# Fitting a helical minibinder to a VOC family protein

A surface that mixes carboxylates with exposed hydrophobic groups poses a chemical problem. Covering the hydrophobic groups is favorable, but stripping water from neighboring charges is costly unless they find new partners. A 93-residue minibinder faced such a site on a VOC family protein from Planctomycetota.

Target sequence: MATPLESSELPPVDPHSPLDVIHHVAIAVSNVAKAVDWYMKHFRCDIEYQDETWALLEFGNTRLALVIPDQHPPHIGFIHPQAEAFGELKVHRDGTRSCYVADPAGNAVEVLAPIGT

Starting binder: NSSRRLSEEDRIYVASFIRRIKRLIREAESFPSFEIFRVRVRRFIGVVRMRGLPQVEPAVRRLEALLADPDSSPEEIVAGLRTLLRRLQELLQ

In silico complex, binder last:
């Protein structure tokens, strides 16, 4: 097993702060348009974004991203108050700021700065 | 009125677009910057265009022109959004 030094480079959790937020879950699909049609038909959700390689669907409690995995890795996105501690944040065209890291098992994790910052 | 009737799938999308555009209008002054607001509107109309609803296309094109003009004001963009909202609501009548 690799050393636990990776966790020592990240900020410790504040045990008194509110729970952090899962902003979105990104799952792999083979065809974005068809997947969007299926979710829109069977769930009350809104399309926040869509192109040929990915879409973002808004739900009552979080967002579901539908991604072509060759273009965008499946992942889970979290809002973290100290997102900058995880890596250099990339500023996206919609103003969101995030970076990608891997958890100890190799899962892709997107860490987003709080929305509106 | 077959010429005004949307497919069941199109009606689901139009209802979703109406919810989304009302939120954009309501939150227009709450975005961190005008540029972020413009990006969110541009993404929204891109989604609308993908559905291919000819009845709203003129309103979408006018809004695209406003977004492409760096001198457009927030008020002009919101007015364009309200026009598009009216066209979408008319499709459900």
């Amino acid at each position: 097993m690799a050393t636990p030094l990776e966790s020592s480079e990240l900020p410790p959790v504040d045990p008194h702060s509110p729970l952090d937020v899962i902003h979105h879950v990104a799952i792999a699909v083979s065809n974005v348009a068809k997947a969007v049609d299926w979710y829109m038909k069977h769930f009350r959700c809104d399309i926040e974004y869509q192109d040929e390689t990915w879409a973002l669907l808004e739900f009552g409690n979080t967002r579901l991203a539908l991604v072509i995995p060759d273009q965008h890795p499946p992942h889970i996105g979290f809002i973290h108050p100290q997102a900058e501690a995880f890596g250099e944040l990339k500023v996206h065209r919609d103003g969101t700021r995030s970076c990608y890291v891997a958890d100890p098992a190799g899962n892709a994790v997107e860490v987003l700065a709080p929305i509106g910052t | 009125n077959s010429s005004r009737r949307l497919s069941e799938e199109d009606r689901i999308y139009v209802a979703s677009f109406i919810r989304r555009i009302k939120r954009l209008i309501r939150e227009a002054e709450s975005f961190p910057s005008f540029e972020i607001f413009r990006v969110r509107v541009r993404r929204f109309i891109g989604v609308v265009r993908m559905r291919g609803l000819p009845q709203v296309e003129p309103a979408v094109r006018r809004l695209e022109a406003l977004l492409a003009d760096p001198d457009s004001s927030p008020e002009e963009i919101v007015a364009g959004l309200r026009t598009l909202l009216r066209r979408l609501q008319e499709l459900l009548q």

The binder's first helix lay against the target's helical Asp37 and Met40 and a strand bearing Asp46 and Ile47. Its second helix crossed target Tyr49 and the region from Arg93 to Gly95.

All structures and binding outcomes here were computed predictions, not measurements. Each step made changes to the template, meaning the best binder so far, and was judged against it.

## Step 1: Arg19→Trp and Arg40→Lys

With Arg19→Trp and Arg40→Lys, predicted engagement with the target faded. Tryptophan still lay against target Asp46 but could not replace arginine's salt bridge, and binder Arg23 lost its bridge to the same residue. Position 40 had made only glancing contacts. Covering a carboxylate while withdrawing its countercharges may explain the loss.

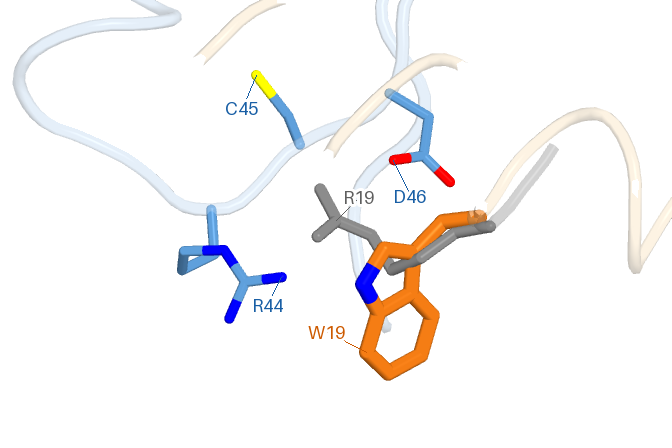
Arg19→Trp beside target Arg44, Cys45 and Asp46, with the old side chain gray, the new one orange and target residues blue. Throughout, dashed lines are the polar contacts of just the one model drawn; the text follows the consensus of the predictions, so the two can differ.

## Step 2: Tyr13→Leu and Arg43→Glu

The Tyr13→Leu, Arg43→Glu variant was predicted to engage the target far less strongly than the template did. It could not be placed reliably, leaving only the old contacts as evidence. Binder Tyr13 had covered target Val36, Met40 and Ile47 while hydrogen-bonding to Asp37, a bond leucine's side chain cannot make. Binder Arg43 had paired with target Asp94, which glutamate might repel.

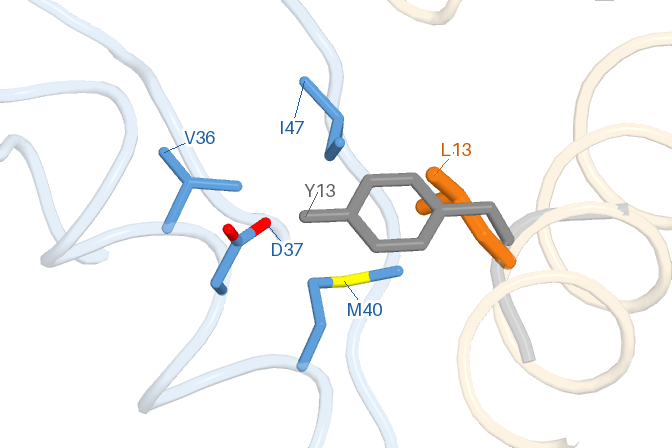
Tyr13→Leu, overlaid on the template's pose, with target Val36, Asp37, Met40 and Ile47.

## Step 3: Ser16→Ala and Arg43→Ile

With Ser16→Ala and Arg43→Ile, the modelled binder held the target about as firmly, and the template was kept. Alanine gave up a hydrogen bond to target Asp46. Isoleucine still touched target Tyr49 and Asp94, without the salt bridge. New polar contacts from binder Arg19 and Arg20 may have compensated.

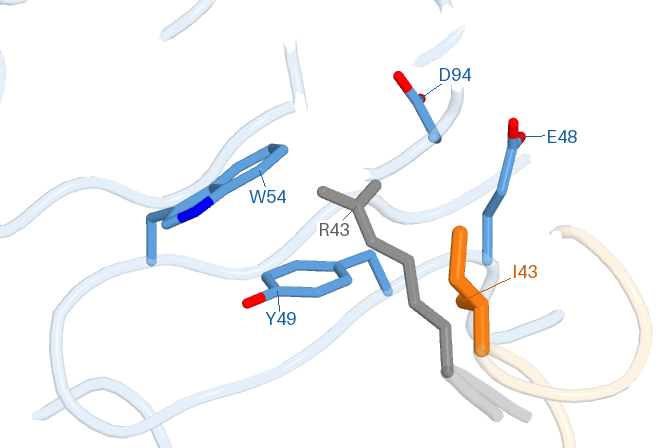
Arg43→Ile among target Glu48, Tyr49, Trp54 and Asp94.

## Step 4: Tyr13→Ile and Arg43→Met

Tyr13→Ile with Arg43→Met amounted to a downgrade in predicted binding. Of tyrosine's target partners, isoleucine retained only Met40, while the new methionine kept target Tyr49 but lost Asp94. Since step 3 had tolerated an uncharged residue at position 43, the missing tyrosine seemed the likelier cause.

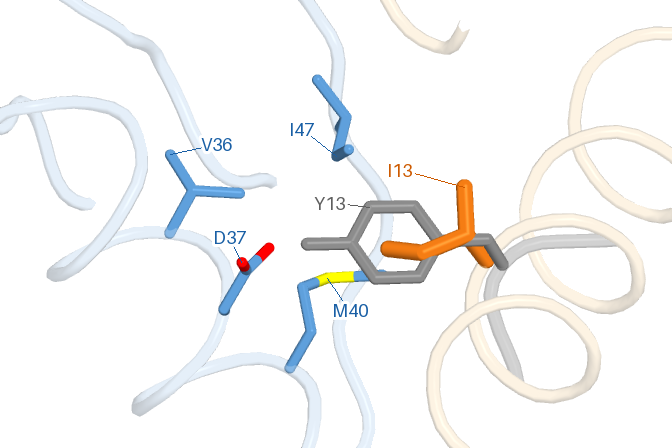
Tyr13→Ile facing target Val36, Asp37, Met40 and Ile47.

## Step 5: Ile36→His and Arg51→Asn

On this prediction, Ile36→His and Arg51→Asn made binding weaker. Histidine lost isoleucine's packing against target Asp94 and Gly95 and merely grazed Gly116. At the other end of the second helix, asparagine exchanged a salt bridge with target Asp37 for a hydrogen bond to Gln50. Either trade could have been costly.

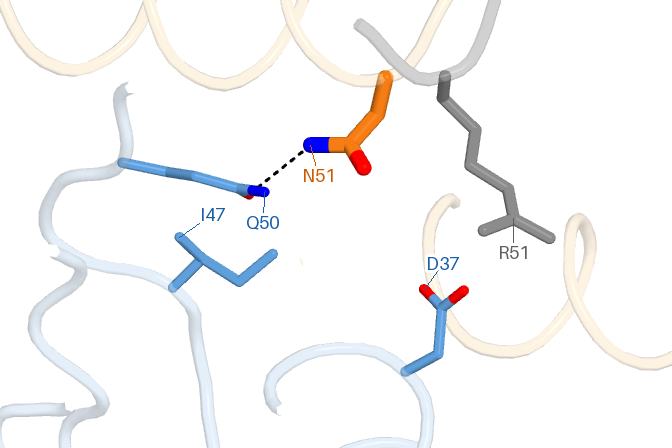
Arg51→Asn near target Asp37, Ile47 and Gln50.

## Step 6: Tyr13→Arg and Arg40→Asn

The computed binding outcome for Tyr13→Arg and Arg40→Asn, relative to the template, was a large loss. Binder Arg13 formed a salt bridge with target Asp37 and touched Met40 and Ile47, though not Val36. Position 40 remained marginal. These contacts hardly explained so large a loss; perhaps a flexible, charged chain covered the hydrophobic patch less well than a ring.

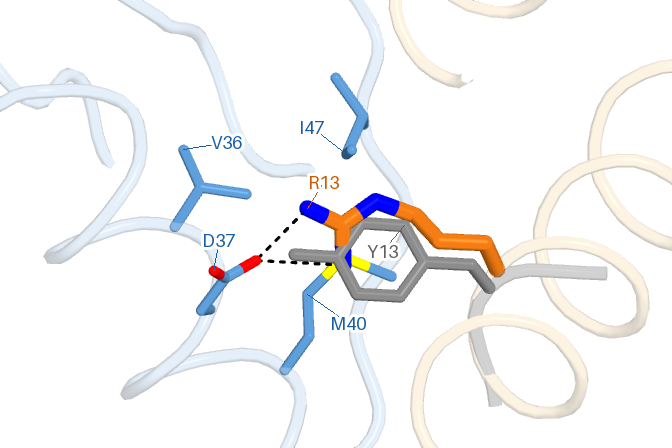
Tyr13→Arg beside target Val36, Asp37, Met40 and Ile47.

## Step 7: Ile36→Tyr and Arg43→Asn

With Ile36→Tyr and Arg43→Asn, predicted engagement intensified, and this variant became the template. Where isoleucine had met target Asp94 and Gly95, the longer tyrosine reached Ile115 and Gly116 in a loop. Asparagine stayed against target Tyr49 but gave up the bridge to Asp94. Aromatic packing on the loop plausibly helped, although neither change was tested alone.

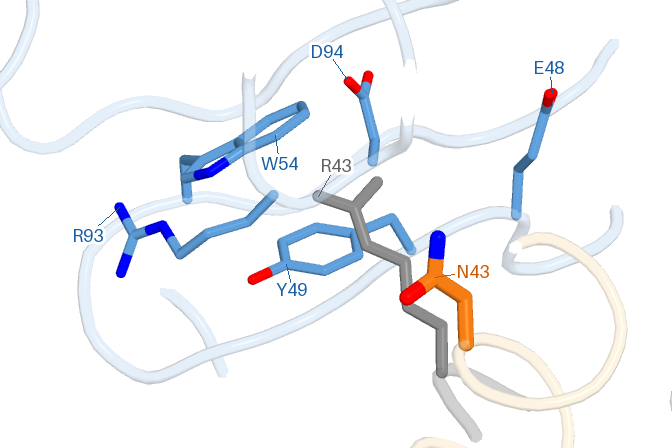
Arg43→Asn among target Glu48, Tyr49, Trp54, Arg93 and Asp94.

## Step 8: Tyr13→Arg and Arg40→Leu

The Tyr13→Arg, Arg40→Leu variant was predicted to engage the target far less strongly than the new template. Arginine again paired with target Asp37 and missed Val36. Binder Arg40 had formed a salt bridge with target Glu48 in this template, and leucine removed it. The resemblance to step 6 suggested that charge pairing could not substitute for the ring at position 13.

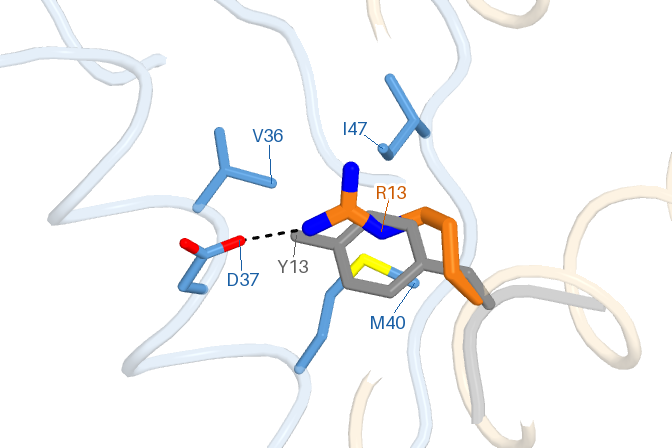
Tyr13→Arg with target Val36, Asp37, Met40 and Ile47.

## Step 9: Phe34→Leu, Met50→Gly and Pro58→Ala

With Phe34→Leu, Met50→Gly and Pro58→Ala, the modelled binder held on about as firmly, and the changes were not adopted. Positions 34 and 58 had no lasting contact with the target before or after. Glycine removed methionine's packing against target Gln50, which apparently contributed little.

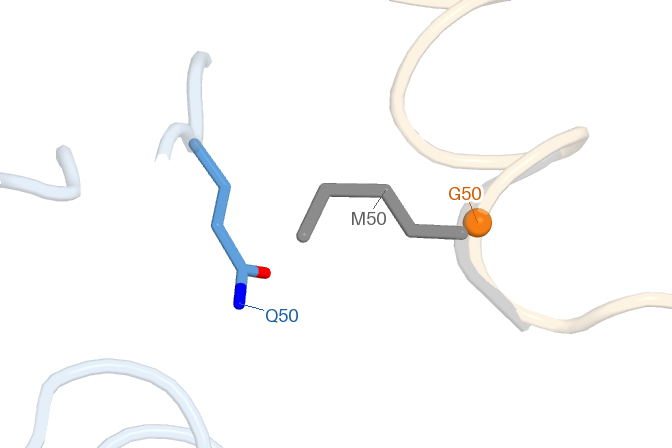
Met50→Gly beside target Gln50.

## Step 10: Tyr13→Asn, Arg19→Leu and Val47→Leu

Together, Tyr13→Asn, Arg19→Leu and Val47→Leu were a severe downgrade to predicted binding. No dependable arrangement of the complex emerged. The changes removed the ring at position 13 and a countercharge for target Asp46, and enlarged a side chain facing target Ile47 and Tyr49. Their effects could not be separated.

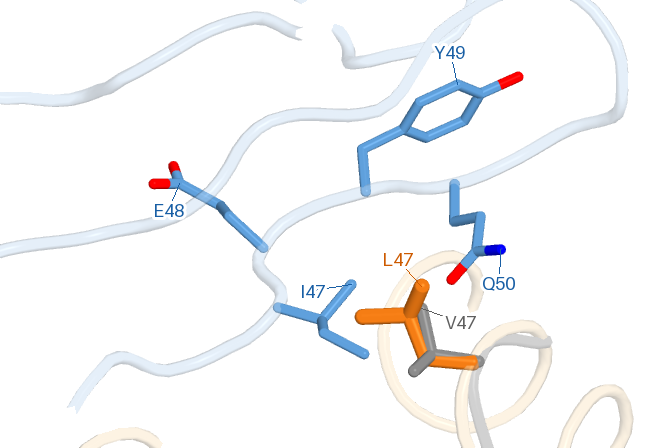
Val47→Leu, overlaid on the template's pose, with target Ile47, Glu48, Tyr49 and Gln50.

## Step 11: Glu9→Leu and Val39→Ile

On this prediction, Glu9→Leu and Val39→Ile left binding much the same, so the template stood. Leucine made a new contact with target Asp37, and isoleucine's extra carbon settled against target Gly95. Losses elsewhere, including binder Arg19's packing and binder Arg40's bridge to target Glu48, may have offset these additions.

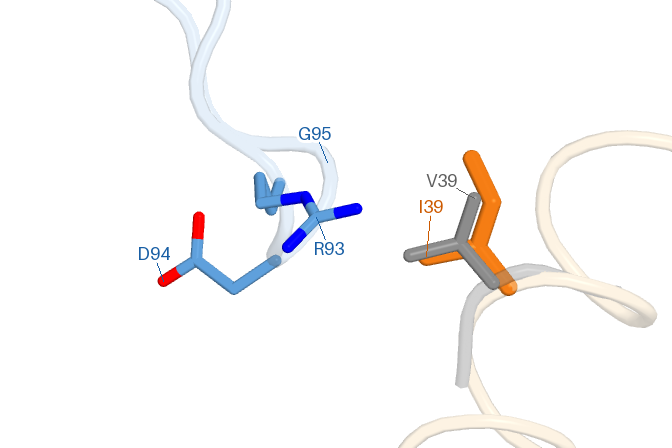
Val39→Ile near target Arg93, Asp94 and Gly95.

## Step 12: Tyr13→Val, Phe17→His and Met50→Gly

Against the template, the computed outcome for Tyr13→Val, Phe17→His and Met50→Gly was a large loss. The short valine only brushed target Met40 and Ile47 and offered Asp37 no hydrogen bond. Glycine at position 50 had been tolerated before, pointing toward the lost tyrosine, though histidine, without engaging the target, might have disturbed the binder's fold.

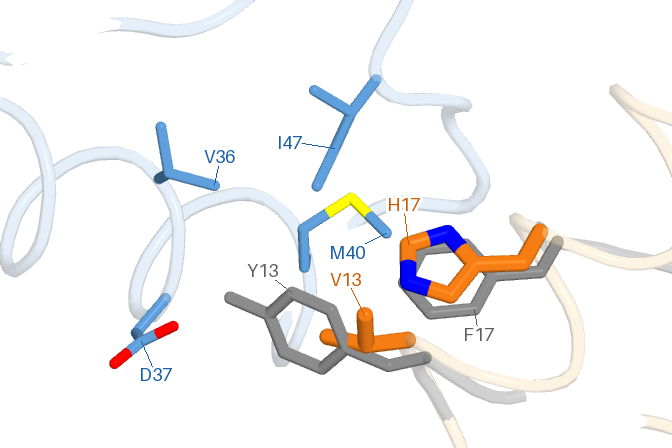
Tyr13→Val and Phe17→His with target Val36, Asp37, Met40 and Ile47.

## Step 13: Tyr13→His, Tyr36→Leu and Val47→Met

With Tyr13→His, Tyr36→Leu and Val47→Met, predicted engagement faded sharply. Histidine preserved the hydrogen bond to target Asp37 and contact with Met40, but missed Val36 and Ile47. Leucine let go of target Ile115 and Gly116. Methionine spread along the target strand from Ile47 to Gln50, yet this apparently could not repay the loss of both tyrosines.

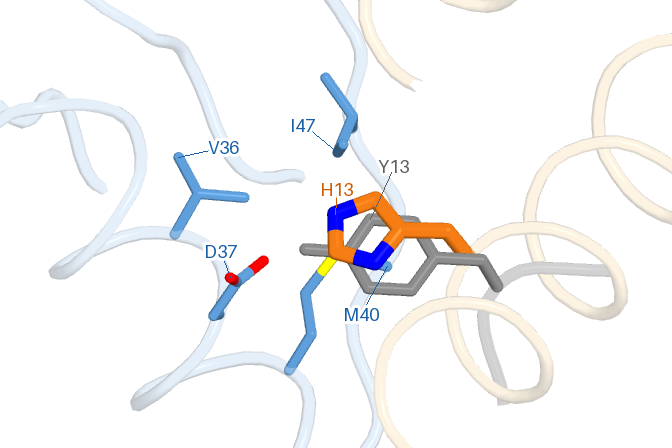
Tyr13→His facing target Val36, Asp37, Met40 and Ile47.

## Step 14: Glu9→Leu and Arg40→Lys

The Glu9→Leu, Arg40→Lys variant was predicted to engage the target about as strongly as the template, which was retained. Leucine rested against target Asp37 and Lys41, and the new lysine conserved the salt bridge to target Glu48. Binder Arg19 again lost packing, possibly cancelling any benefit.

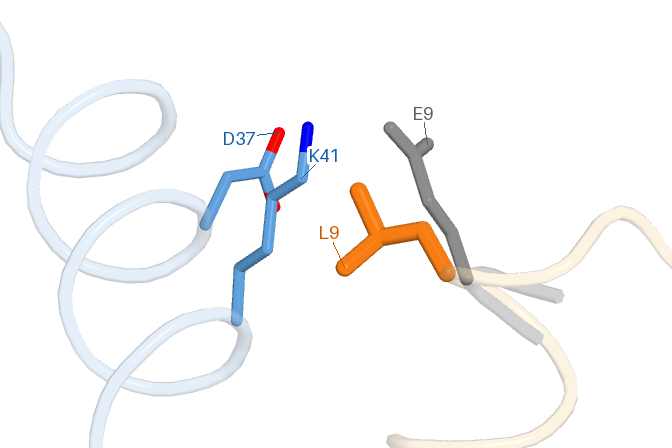
Glu9→Leu beside target Asp37 and Lys41.

## Step 15: Val39→Ile and Pro58→Ala

With Val39→Ile and Pro58→Ala, the modelled binder held the target about as firmly, and neither change was kept. Isoleucine again met target Gly95, while position 58, in the third helix, stayed out of the interface. The small added contact seemed to be worth little.

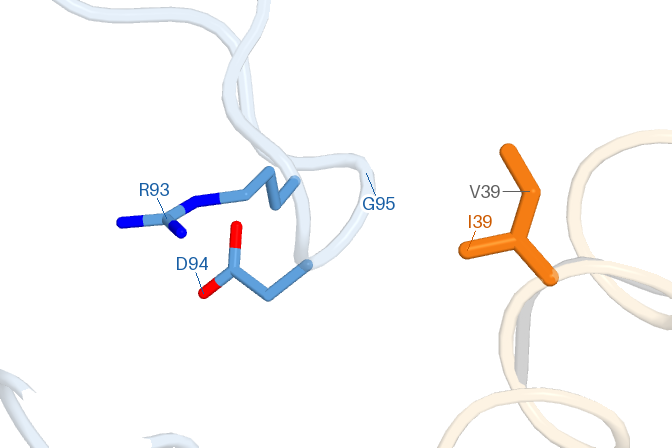
Val39→Ile with target Arg93, Asp94 and Gly95.

## Step 16: Val39→Ile and Gly46→Asn

Val39→Ile with Gly46→Asn was an upgrade to predicted binding and supplied the next template. Isoleucine lay against target Gly95 as in the neutral steps 11 and 15, and asparagine found no steady target partner, so the contacts did not explain the gain. Replacing a flexible glycine may have steadied the second helix.

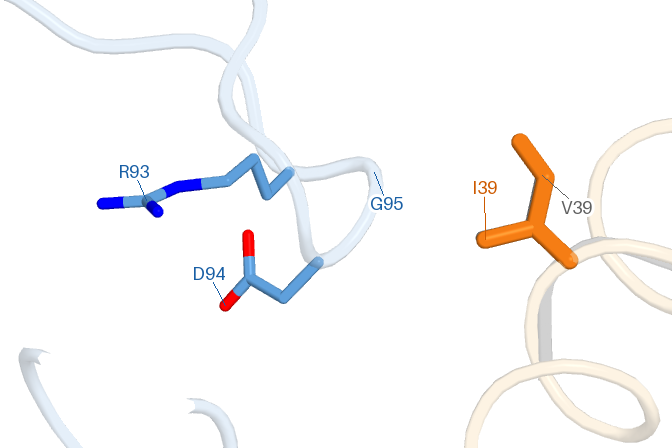
Val39→Ile beside target Arg93, Asp94 and Gly95.

## Step 17: Glu9→Leu, Leu24→Phe and Arg40→Lys

On this prediction, Glu9→Leu, Leu24→Phe and Arg40→Lys made binding stronger, and all were carried forward. Binder Glu9 had sat near the like charge of target Asp37; leucine removed that opposition and packed against Asp37 and Lys41. Binder Lys40 both lay against and paired with target Glu48, while binder Arg19 gained a hydrogen bond to the backbone of target Cys45.

The changes at positions 9 and 40 had been neutral in step 14. The difference could have come from the newer template or from binder Phe24, which had no stable target contact but might have adjusted the packing of the helices.

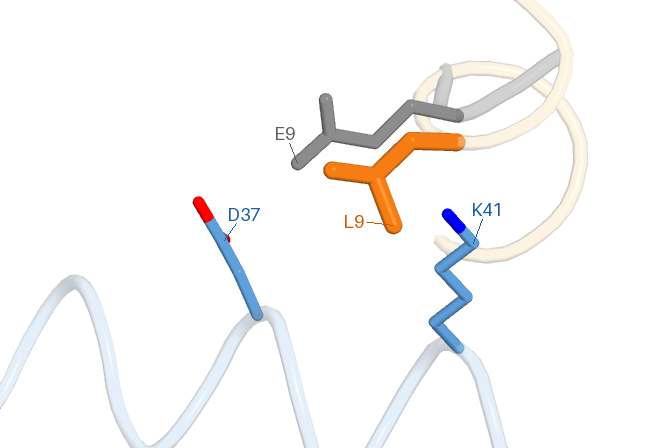
Glu9→Leu near target Asp37 and Lys41.

## Step 18: Ser16→Asn and Arg20→Asn

The computed outcome for Ser16→Asn and Arg20→Asn, compared with the template, was a loss. Binder Asn16 kept the hydrogen bond to target Asp46 and added contacts with Met40 and the Cys45 backbone. However, the shorter side chain at position 20 lost its bond to the backbone of target Ile47, and binder Arg19 parted from target Arg44 and Cys45. The arginines' contacts were perhaps worth more than their replacements.

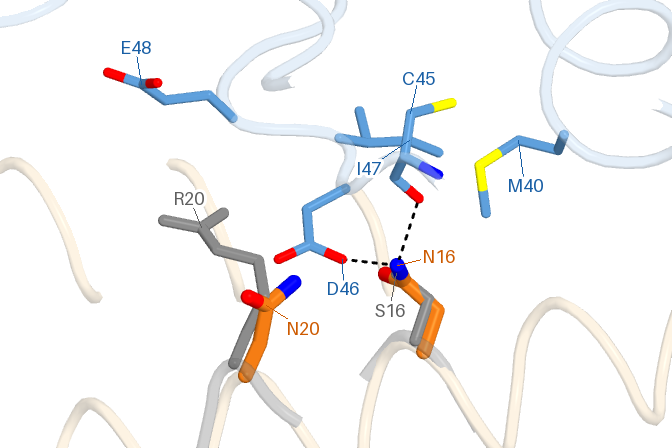
Ser16→Asn and Arg20→Asn with target Met40, Cys45, Asp46, Ile47 and Glu48.

## The resulting design

The best design came from step 17 and was predicted to bind far better than the starting binder. It carried Glu9→Leu, Leu24→Phe, Ile36→Tyr, Val39→Ile, Arg40→Lys, Arg43→Asn and Gly46→Asn.

Final binder: NSSRRLSELDRIYVASFIRRIKRFIREAESFPSFEYFRIKVRNFINVVRMRGLPQVEPAVRRLEALLADPDSSPEEIVAGLRTLLRRLQELLQ

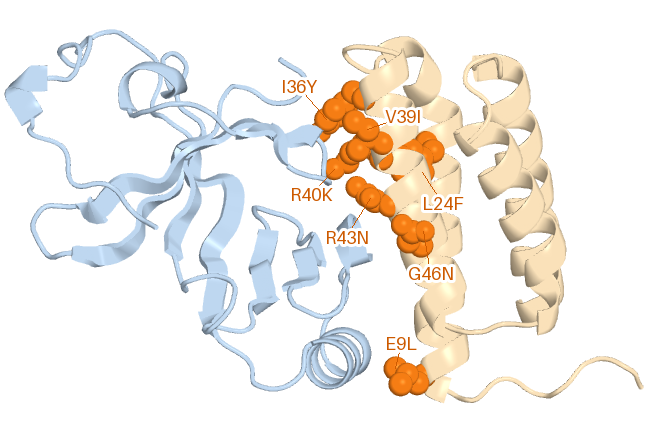
The final complex, with the target pale blue, the binder pale orange and side chains that differ from the start as orange spheres.

## What this target wants from a binder

The predictions most consistently favored tyrosine at binder position 13, with its ring on target Met40 and Ile47 and its hydroxyl at Asp37. Every variant that replaced it fared worse, although each carried other changes too. Along the same helix, they favored Ser16 and arginines at 19, 20 and 23, which together offered hydrogen bonds and countercharges to the target strand around Asp46. The best design also placed leucine at 9, avoiding a like charge near target Asp37.

On the second helix, the favored combination was tyrosine at 36 reaching target Ile115 and Gly116, isoleucine at 39 against Gly95, valine at 47 against Ile47, and positive side chains at 40 and 51 for Glu48 and Asp37. Position 43 could cover target Tyr49 without a charge. Binder Phe24 and Asn46 accompanied gains from outside the interface, so the supporting fold may also matter.

The predictions argued against giving up either tyrosine or withdrawing arginines from around target Asp46, even when the replacement offered new contacts of its own.